Designing a nanobody against RsfS

The target is the ribosomal silencing factor RsfS from Colwelliaceae.

Target sequence: MAKSMSSDALASFVVEKIEDIKGRDIETLNMQGKAEFADYMVVCSGNSNRHVKSVAQAVVVECRAQGVEPLGVEGNDIGEWSLVDLGSVVVHIMTDEMRDRYQLEQLWS

Starting nanobody, numbered sequentially like the target: QVQLVESGGGSVQAGGSLRLSCVASGDTDSIYTMGWFRQAPGKEREGVAALLVRIGRTYYADSVKGRFTVSLDNAKNTVYLQMNSLKPEDTALYYCAAGRNPFPYVAEESIYDYWGQGTQVTVSA

A model of the two together, with the target as the first chain:
């Protein structure tokens, strides 16, 4: 079943891979019943634009290795705030500045 | 610097359709999210629809879901809002907005860096 992971399992896998590359302040938000665009939103911080890009790339590569093809990536060319869309899971990787400024997790918690 | 110009507003009877256009110019390569907002007289501005420019994923307010469709024509740097089955409560000044962050919500005005001047939509009973 390489192409279909449950949304809960995918979110947990993503968190593990973010931890492996030293992503910080990881929050997993259960979006079920709160929004239609995803089951889970994973938000984390990177140390720099370069680190944000690396975390996003690591998530993409590791998901592909498990047979999960990302729907797309936004914002990774600048690296202040990158979004990796995995369908049922949406991943936000942000510099501390962007994280503090917008506080995405507060919109849903 | 990005400039946004809306057009296509007008008056229609309830049940009618309109298509709004928003032409973006300037440094458009830096834009990741496009959105539509509206403000009725005496009310706060509210989000209507949003689109992630590169992925193409769209998001809608519950009040317009199934009736409105946002789309993008990259060749023309133009975002459209197709409004069908219009109701008098859709009467408002409609604004196009653009953001440099990939935000998947319609509701958060603070992430949008650039705004148009708006185009009026009036729906009569």
């Amino acid at each position: 079943m390489a192409k279909s992971m449950s949304s809960d399992a995918l979110a947990s896998f993503v968190v593990e891979k973010i931890e492996d590359i030293k992503g910080r302040d990881i929050e997993t938000l259960n979006m079920q019943g709160k929004a239609e665009f995803a089951d889970y939103m994973v938000v984390c911080s990177g140390n720099s634009n370069r680190h944000v890009k690396s975390v996003a790339q690591a998530v993409v590569v590791e998901c592909r290795a498990q047979g999960v093809e990302p729907l797309g990536v936004e914002g990774n060319d600048i690296g202040e705030w990158s979004l990796v869309d995995l369908g049922s899971v949406v991943v936000h990787i942000m510099t501390d500045e962007m994280r503090d400024r917008y506080q995405l997790e507060q919109l849903w918690s | 610097q990005v400039q946004l110009v809306e057009s296509g507003g007008g008056s229609v009877q309830a049940g009618g359709s309109l298509r709004l256009s928003c032409v973006a110019s300037g440094d458009t390569d830096s834009i990741y999210t496009m959105g539509w907002f509206r403000q009725a007289p005496g009310k706060e501005r509210e989000g209507v629809a949003a689109l992630l420019v590169r992925i193409g994923r769209t998001y809608y307010a519950d009040s317009v879901k199934g009736r409105f469709t946002v789309s993008l024509d990259n060749a023309k740097n133009t975002v459209y809002l197709q409004m069908n089955s219009l109701k008098p409560e859709d009467t408002a000044l409609y604004y196009c907005a653009a953001g440099r962050n990939p935000f998947p919500y319609v509701a958060e005005e603070s992430i949008y860096d650039y705004w148009g001047q708006g185009t009026q939509v009036t729906v009569s009973a």

Every structure and every change in binding described here comes from computation, not from measurement.

Q: What happens when the nanobody takes Tyr32→Asn in CDR1 and Tyr105→Ile in CDR3?

A: Predicted binding is essentially unchanged, although the nanobody sits differently. Tyr32 hydrogen-bonds to target Asp77 and touches Gly75 and Ile78, whereas Asn meets target Trp81. Position 105 trades the target's Phe37 and Trp108 for Met31. The starting design remains the parent, the design to beat.

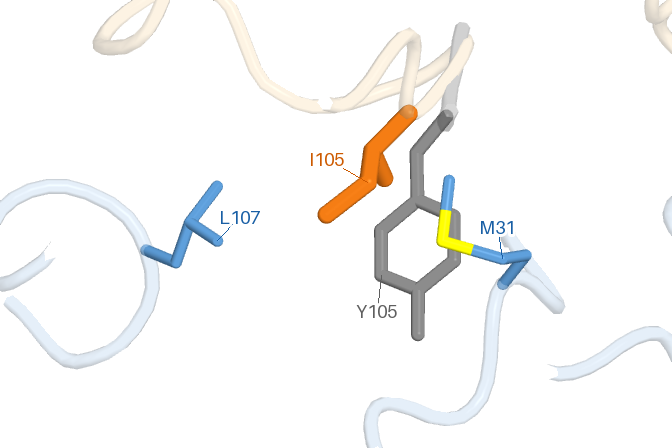
Tyr105→Ile near target Met31 and Leu107, with the old binder laid onto the new pose, the old side chain gray, the new one orange and target residues blue. In every panel, a dashed line is a polar contact in that particular model; the text counts only contacts that most of the models share.

Q: How does Phe103→Leu in CDR3 fare?

A: It ranks worse and is dropped. The phenylalanine ring lies against a hydrophobic patch formed by target Trp81, Leu104 and Leu107. Leucine may fit that patch less well, but the mutant has no reliable pose in which to check.

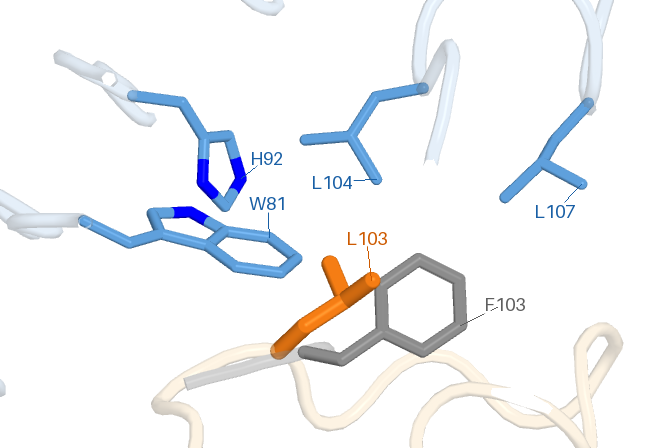
Phe103→Leu with target Trp81, His92, Leu104 and Leu107.

Q: What about Tyr105→Leu on its own?

A: The design ranks about level with the parent, which stays. Leucine keeps the contact with target Trp108 and exchanges Phe37 for Leu107. One hydrophobic contact seems to stand in for another, so the tyrosine ring looks dispensable.

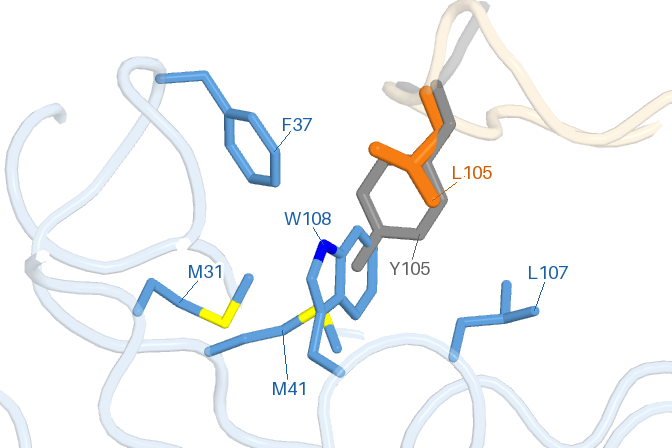
Tyr105→Leu with target Phe37, Leu107 and Trp108.

Q: What does Tyr59→Trp do in CDR2?

A: It leaves predicted binding about the same, and the parent stands. Tyrosine rests against target Phe37, while the larger tryptophan finds no consistent partner. That ring-to-ring contact probably contributes little.

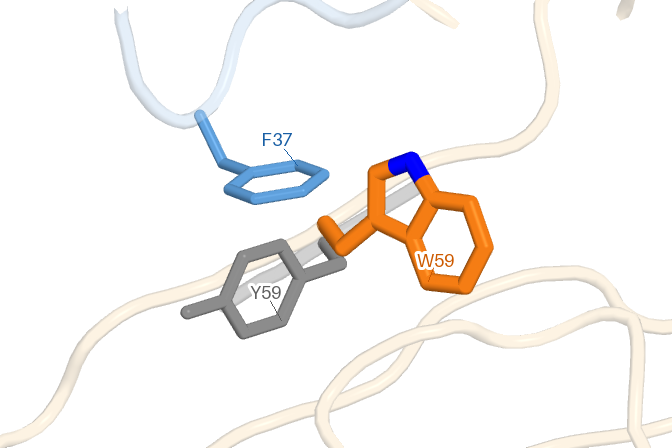
Tyr59→Trp beside target Phe37.

Q: How does Arg57→Lys in CDR2 combine with Phe103→Ile and Ser110→Ile in CDR3?

A: Predicted binding is reduced, and none is kept. In the parent, Arg57 forms a salt bridge with target Asp85 and a hydrogen bond to the backbone of Phe37. Lysine retains the charge but lacks arginine's broad hydrogen-bonding head. The design also replaces the Phe103 ring and Ser110, which only grazes target Tyr102. With the pose uncertain, no single cause stands out.

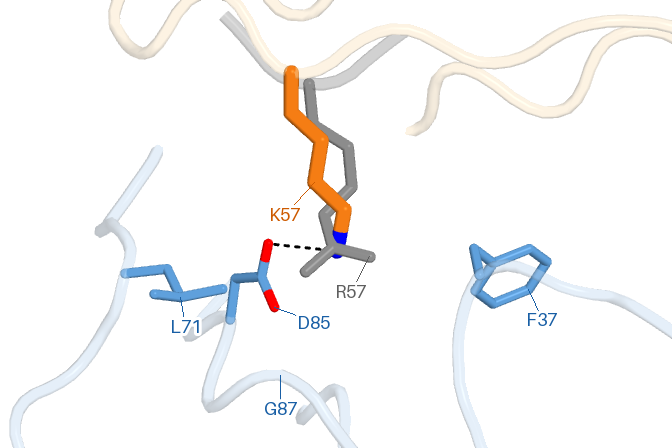
Arg57→Lys with target Phe37, Asp85 and Gly87.

Q: What comes of Val53→Thr in CDR2 with Tyr105→Gly and Ile111→Phe in CDR3?

A: This design is predicted to bind better and becomes the parent. Ile111 reaches only target Tyr102, but phenylalanine also covers Trp81, Leu104 and Leu107, a surface suited to a nonpolar ring. Thr53 gains a backbone hydrogen bond with target Glu74, which valine only brushes. Gly105 has no lasting contact, and the nanobody's Phe103 leaves target Trp81. The gain belongs to the three mutations together.

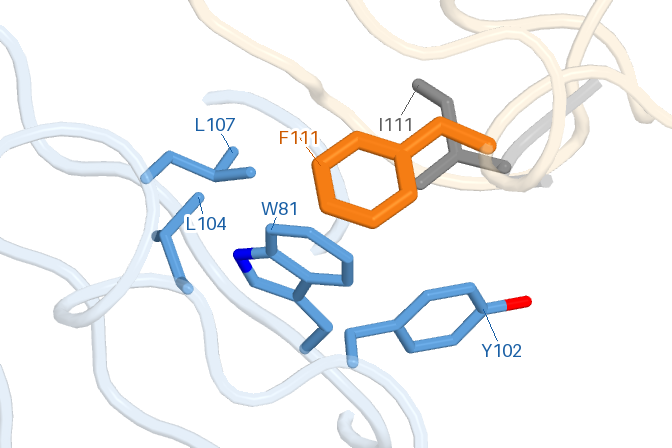
Ile111→Phe with target Trp81, Tyr102, Leu104 and Leu107.

Q: What if Thr53→Lys, Pro102→Phe and Phe111→Ile come next?

A: The design ranks far worse, cannot be placed reliably and is discarded. The parent's Pro102, in CDR3, nestles against target Glu74, Trp81 and Leu83, so a bulky replacement could crowd the site or alter the loop. Thr53's hydrogen bond and Phe111's broad coverage are also at stake.

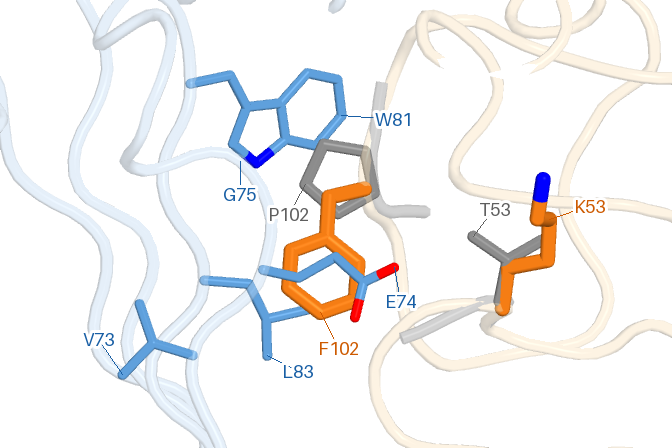
Pro102→Phe and Thr53→Lys near target Glu74, Trp81 and Leu83, with the variant laid onto the earlier design's pose.

Q: How do Ile55→Thr in CDR2 and Asn101→Phe in CDR3 perform together?

A: The pair is predicted to bind worse and is set aside. Ile55 lies along the target strand at Gly72, Val73 and Glu74. Threonine adds a hydrogen bond to Glu74 but loses Val73. Asn101 touches target Trp81 and hydrogen-bonds to Tyr102, while phenylalanine gives up that bond and touches both, plus Glu80 and Met98. Elsewhere, Thr53 loses its hydrogen bond and Phe111 leaves target Trp81. Either mutation could be responsible.

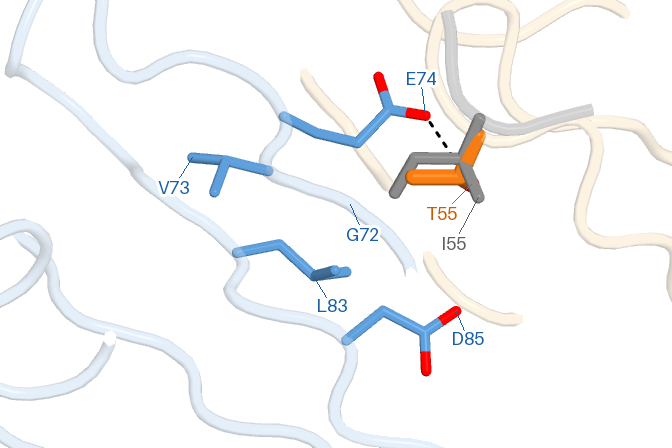
Ile55→Thr with target Gly72, Val73 and Glu74.

Q: What is the effect of Arg54→Ser and Arg57→Gln in CDR2, plus Phe111→Tyr?

A: Predicted binding is sharply reduced, so the parent stays. Arg54 sits against target Glu74 and Arg57 pairs with Asp85, so the design removes positive charge facing an acidic surface. Tyrosine also brings a hydroxyl toward target Leu104 and Leu107. These are plausible costs, but no dependable pose emerges.

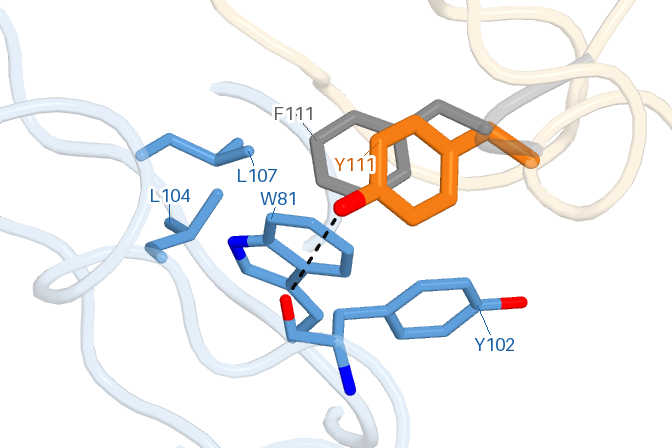
Phe111→Tyr with target Trp81, Tyr102, Leu104 and Leu107.

Q: And Phe111→Tyr paired with Asn101→Glu?

A: This too ranks far worse, lacks a trustworthy pose and is dropped. Glutamate would put a negative charge against target Trp81, near acidic Glu80. Tyr111 is common to this design and the previous one, which casts suspicion on it without isolating it.

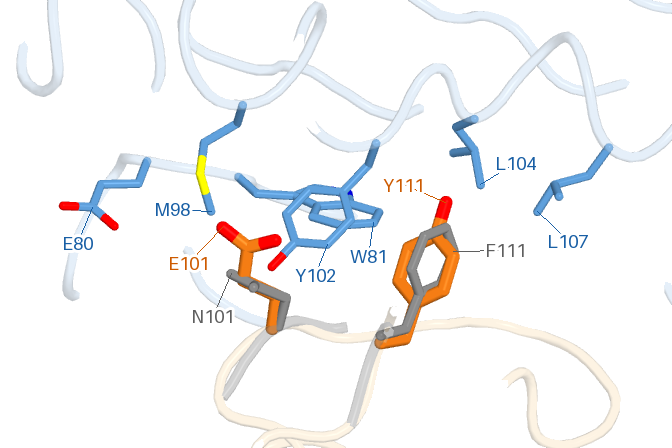
Phe111→Tyr and Asn101→Glu near target Glu80, Trp81 and Tyr102, with the variant laid onto the earlier design's pose.

Q: Where do Ile55→Trp, Pro102→Leu and Glu108→Val lead?

A: To a design that ranks worse and is not kept. Tryptophan reaches target Leu71 and Asp85 but loses Val73. Leu102 keeps proline's partners, while Val108, in CDR3, nearly loses target Leu107. The nanobody's Asp113 gains a salt bridge with target Arg101, yet Thr53, Arg54 and Arg57 all lose hydrogen bonds involving backbone. The added bulk may push CDR2 out of place.

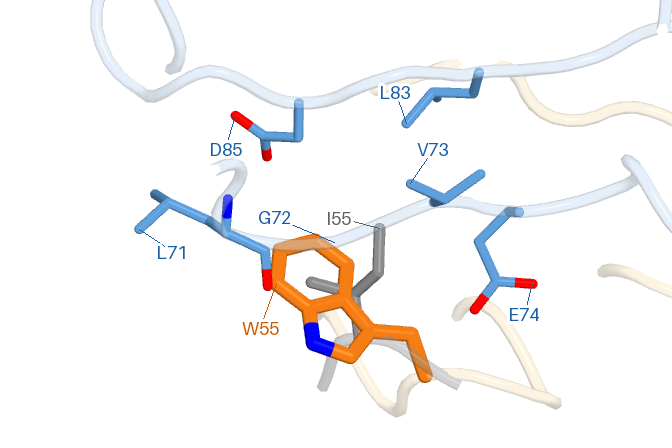
Ile55→Trp with target Leu71, Gly72, Val73, Glu74 and Asp85.

Q: What do Arg54→Gly and Ile55→Glu do to CDR2?

A: The design is predicted to bind much worse and is rejected. Both original residues touch target Glu74 and make backbone hydrogen bonds with it. Glycine may loosen the loop, and glutamate may be repelled by target Glu74 and Asp85, though the pose is too uncertain to say.

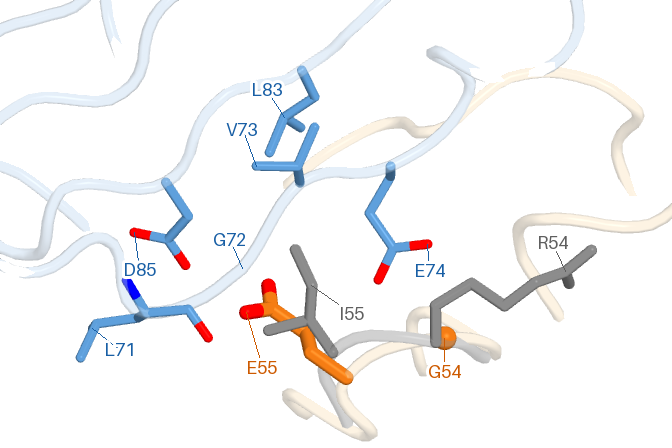
Ile55→Glu and Arg54→Gly with target Val73, Glu74 and Asp85.

Q: How does the combination of Tyr32→His, Asn101→Arg and Phe103→Gly fare?

A: Predicted binding is improved, and all three pass into the new parent. Histidine keeps tyrosine's hydrogen bond to target Asp77 and adds bonds to Glu74 and the Gly75 backbone, a good match for this polar spot. The nanobody's Arg101 retains asparagine's contacts and reaches target Met98, though it nears the target's own Arg101. Gly103 gives up target Leu104, Leu107 and Trp108, so a ring there is not essential in this setting. Arg57 gains a hydrogen bond to the target's Gly87 backbone, while Thr53 loses its bond to Glu74. The credit cannot be divided.

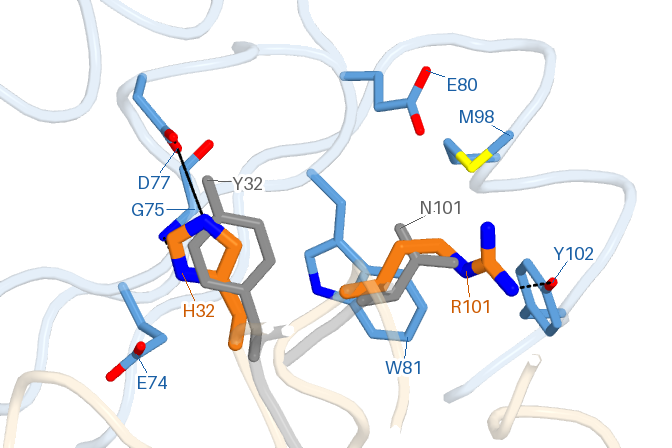
Tyr32→His and Asn101→Arg with target Glu74, Gly75, Asp77, Trp81, Met98 and Tyr102.

Q: What does Ile55→Met do alone?

A: It ranks far worse, and isoleucine stays. Methionine keeps isoleucine's contacts and adds target Leu83, but the nanobody's Leu52 loses that same residue and Arg57 loses its bond to target Gly87. A longer, flexible chain may disturb its neighbors, though the contacts hardly account for so large a drop.

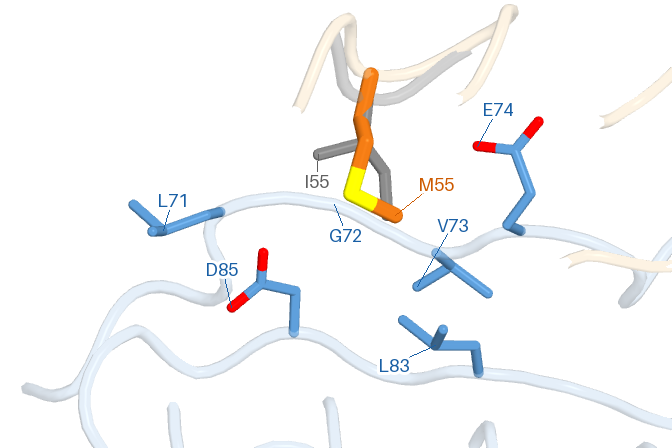
Ile55→Met with target Val73, Glu74, Leu83 and Asp85.

Q: What happens with the nanobody's Arg101→Phe?

A: It ranks better and is carried forward. Phenylalanine loses the hydrogen bond to target Tyr102 but lies against Glu80, Trp81, Met98 and Tyr102. A neutral ring probably suits this largely aromatic, nonpolar pocket. It also removes a charge near target Arg101, although the nanobody's Arg100 now sits close to that residue. The result suggests that Ile55→Thr caused the earlier setback with Phe101, though the parent differed.

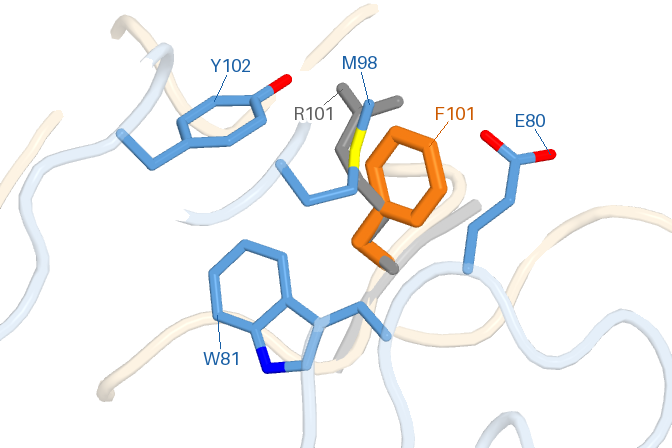
Arg101→Phe with target Glu80, Trp81, Met98 and Tyr102.

Q: What about Leu52→Ile in CDR2 with Ser110→Asn?

A: Predicted binding is reduced, and neither is kept. Isoleucine still meets target Glu74 but loses Leu83, perhaps because it branches closer to the backbone. Asn110, like serine, only skims target Tyr102. Meanwhile His32 loses its contact with target Gly75 and its hydrogen bond to Asp77.

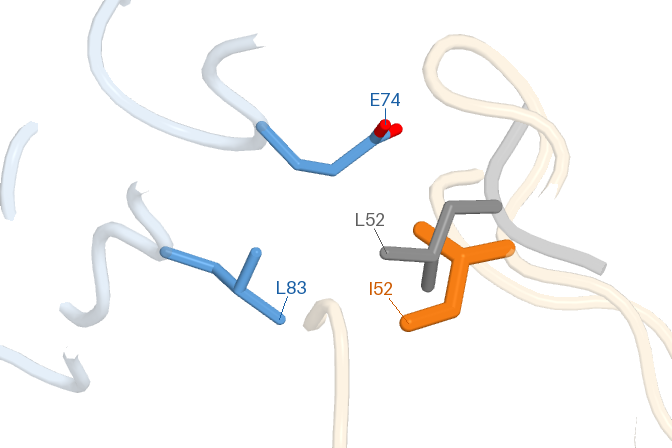
Leu52→Ile with target Glu74 and Leu83.

Q: How does Ile55→Arg fare?

A: It is predicted to bind far worse, with no convincing pose, so the parent stays. Target Glu74 and Asp85 might seem to invite a positive charge, but isoleucine fits against Gly72 and Val73. As with methionine, shape appears to matter more than reach.

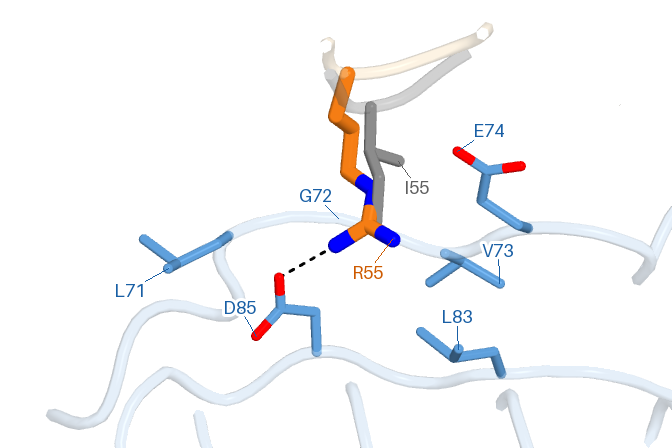
Ile55→Arg with target Gly72, Val73, Glu74 and Asp85.

Q: What follows from Glu108→Gln and Phe111→Thr in CDR3?

A: The design ranks better and takes over as parent. Glutamine keeps the contact with target Leu107, adds Tyr102 and hydrogen-bonds to its backbone. An amide can donate such a bond, which charged glutamate cannot. The smaller Thr111 gives up target Leu104 and Leu107, keeps Tyr102 and picks up Trp81. It may make room for glutamine, but neither mutation is tested alone.

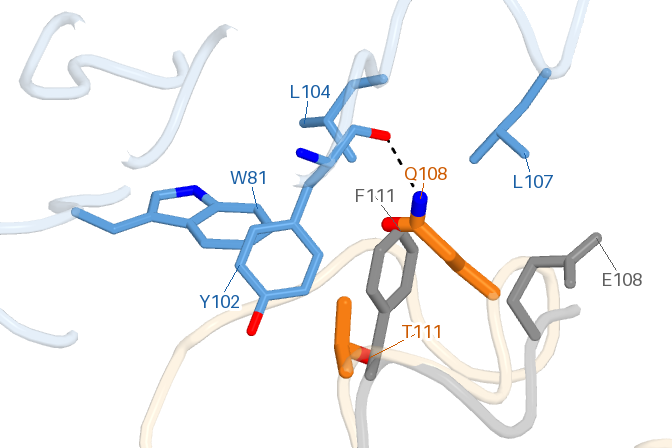
Phe111→Thr and Glu108→Gln with target Trp81, Tyr102, Leu104 and Leu107.

Q: What is the effect of Leu52→Tyr, Arg54→Leu and Tyr59→Ile in CDR2?

A: Predicted binding is reduced, and the parent is retained. Tyr52 keeps target Glu74 and Leu83, and Leu54 keeps the backbone bond with Glu74, though without arginine's complementary charge. Ile59 nearly loses target Phe37. Elsewhere, Arg57 fits less closely against target Asp85 and Phe101 leaves target Tyr102. These small losses may add up, despite small gains at His32 and Ile55.

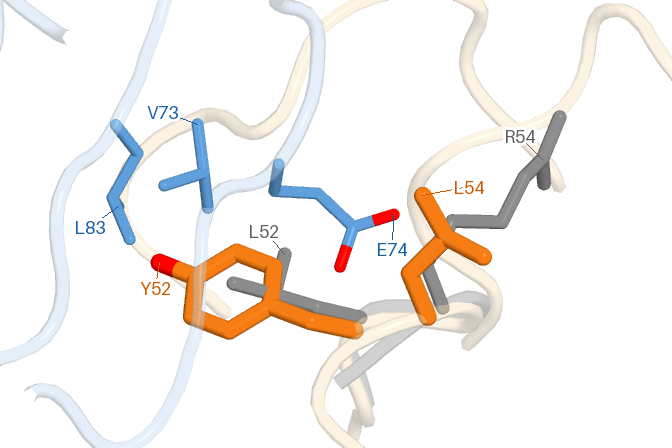
Leu52→Tyr and Arg54→Leu with target Val73, Glu74 and Leu83.

The best design overall carries Tyr32→His, Val53→Thr, Asn101→Phe, Phe103→Gly, Tyr105→Gly, Glu108→Gln and Ile111→Thr. It ranks far better than the start, and its interface is predicted with confidence.

Final sequence: QVQLVESGGGSVQAGGSLRLSCVASGDTDSIHTMGWFRQAPGKEREGVAALLTRIGRTYYADSVKGRFTVSLDNAKNTVYLQMNSLKPEDTALYYCAAGRFPGPGVAQESTYDYWGQGTQVTVSA

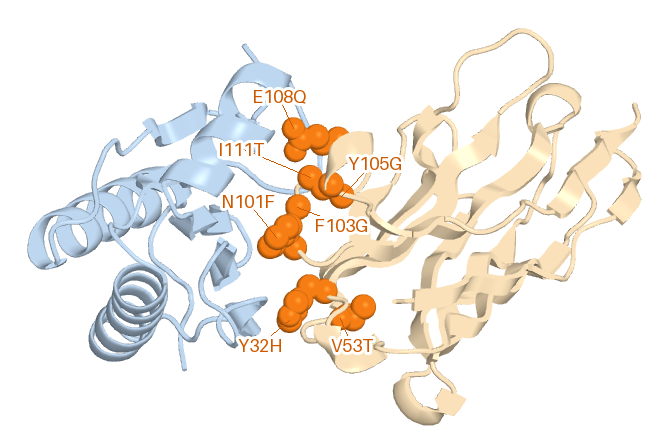
The final complex, with the target pale blue, the binder pale orange and side chains that differ from the start as orange spheres.

Along the target's acidic stretch of Glu74, Asp77 and Asp85, the predictions favor hydrogen-bond donors and well-placed positive charge, supplied by the nanobody's His32, Arg54 and Arg57. CDR2 also makes backbone hydrogen bonds with target Glu74, while Leu52 covers Leu83. The clearest preference is for compact, branched Ile55 against target Gly72 and Val73, since every design that replaces it ranks worse.

On the target's hydrophobic face, the predictions favor an aromatic ring at nanobody position 101, against target Trp81, Met98 and Tyr102. Pro102 and Pro104 of the nanobody cover target Trp81, Leu83, Leu104, Leu107 and Trp108. Neutral, polar Gln108 and Thr111 work as a pair beside target Tyr102, and positions 103 and 105 can be glycine in this setting.

The predictions argue against long side chains at nanobody position 55 and, less firmly because the mutations come in groups, against removing the CDR2 arginines, replacing Pro102, or placing glutamate at 55 or 101 or tyrosine at 111. An added contact is a poor bargain when neighboring residues lose theirs.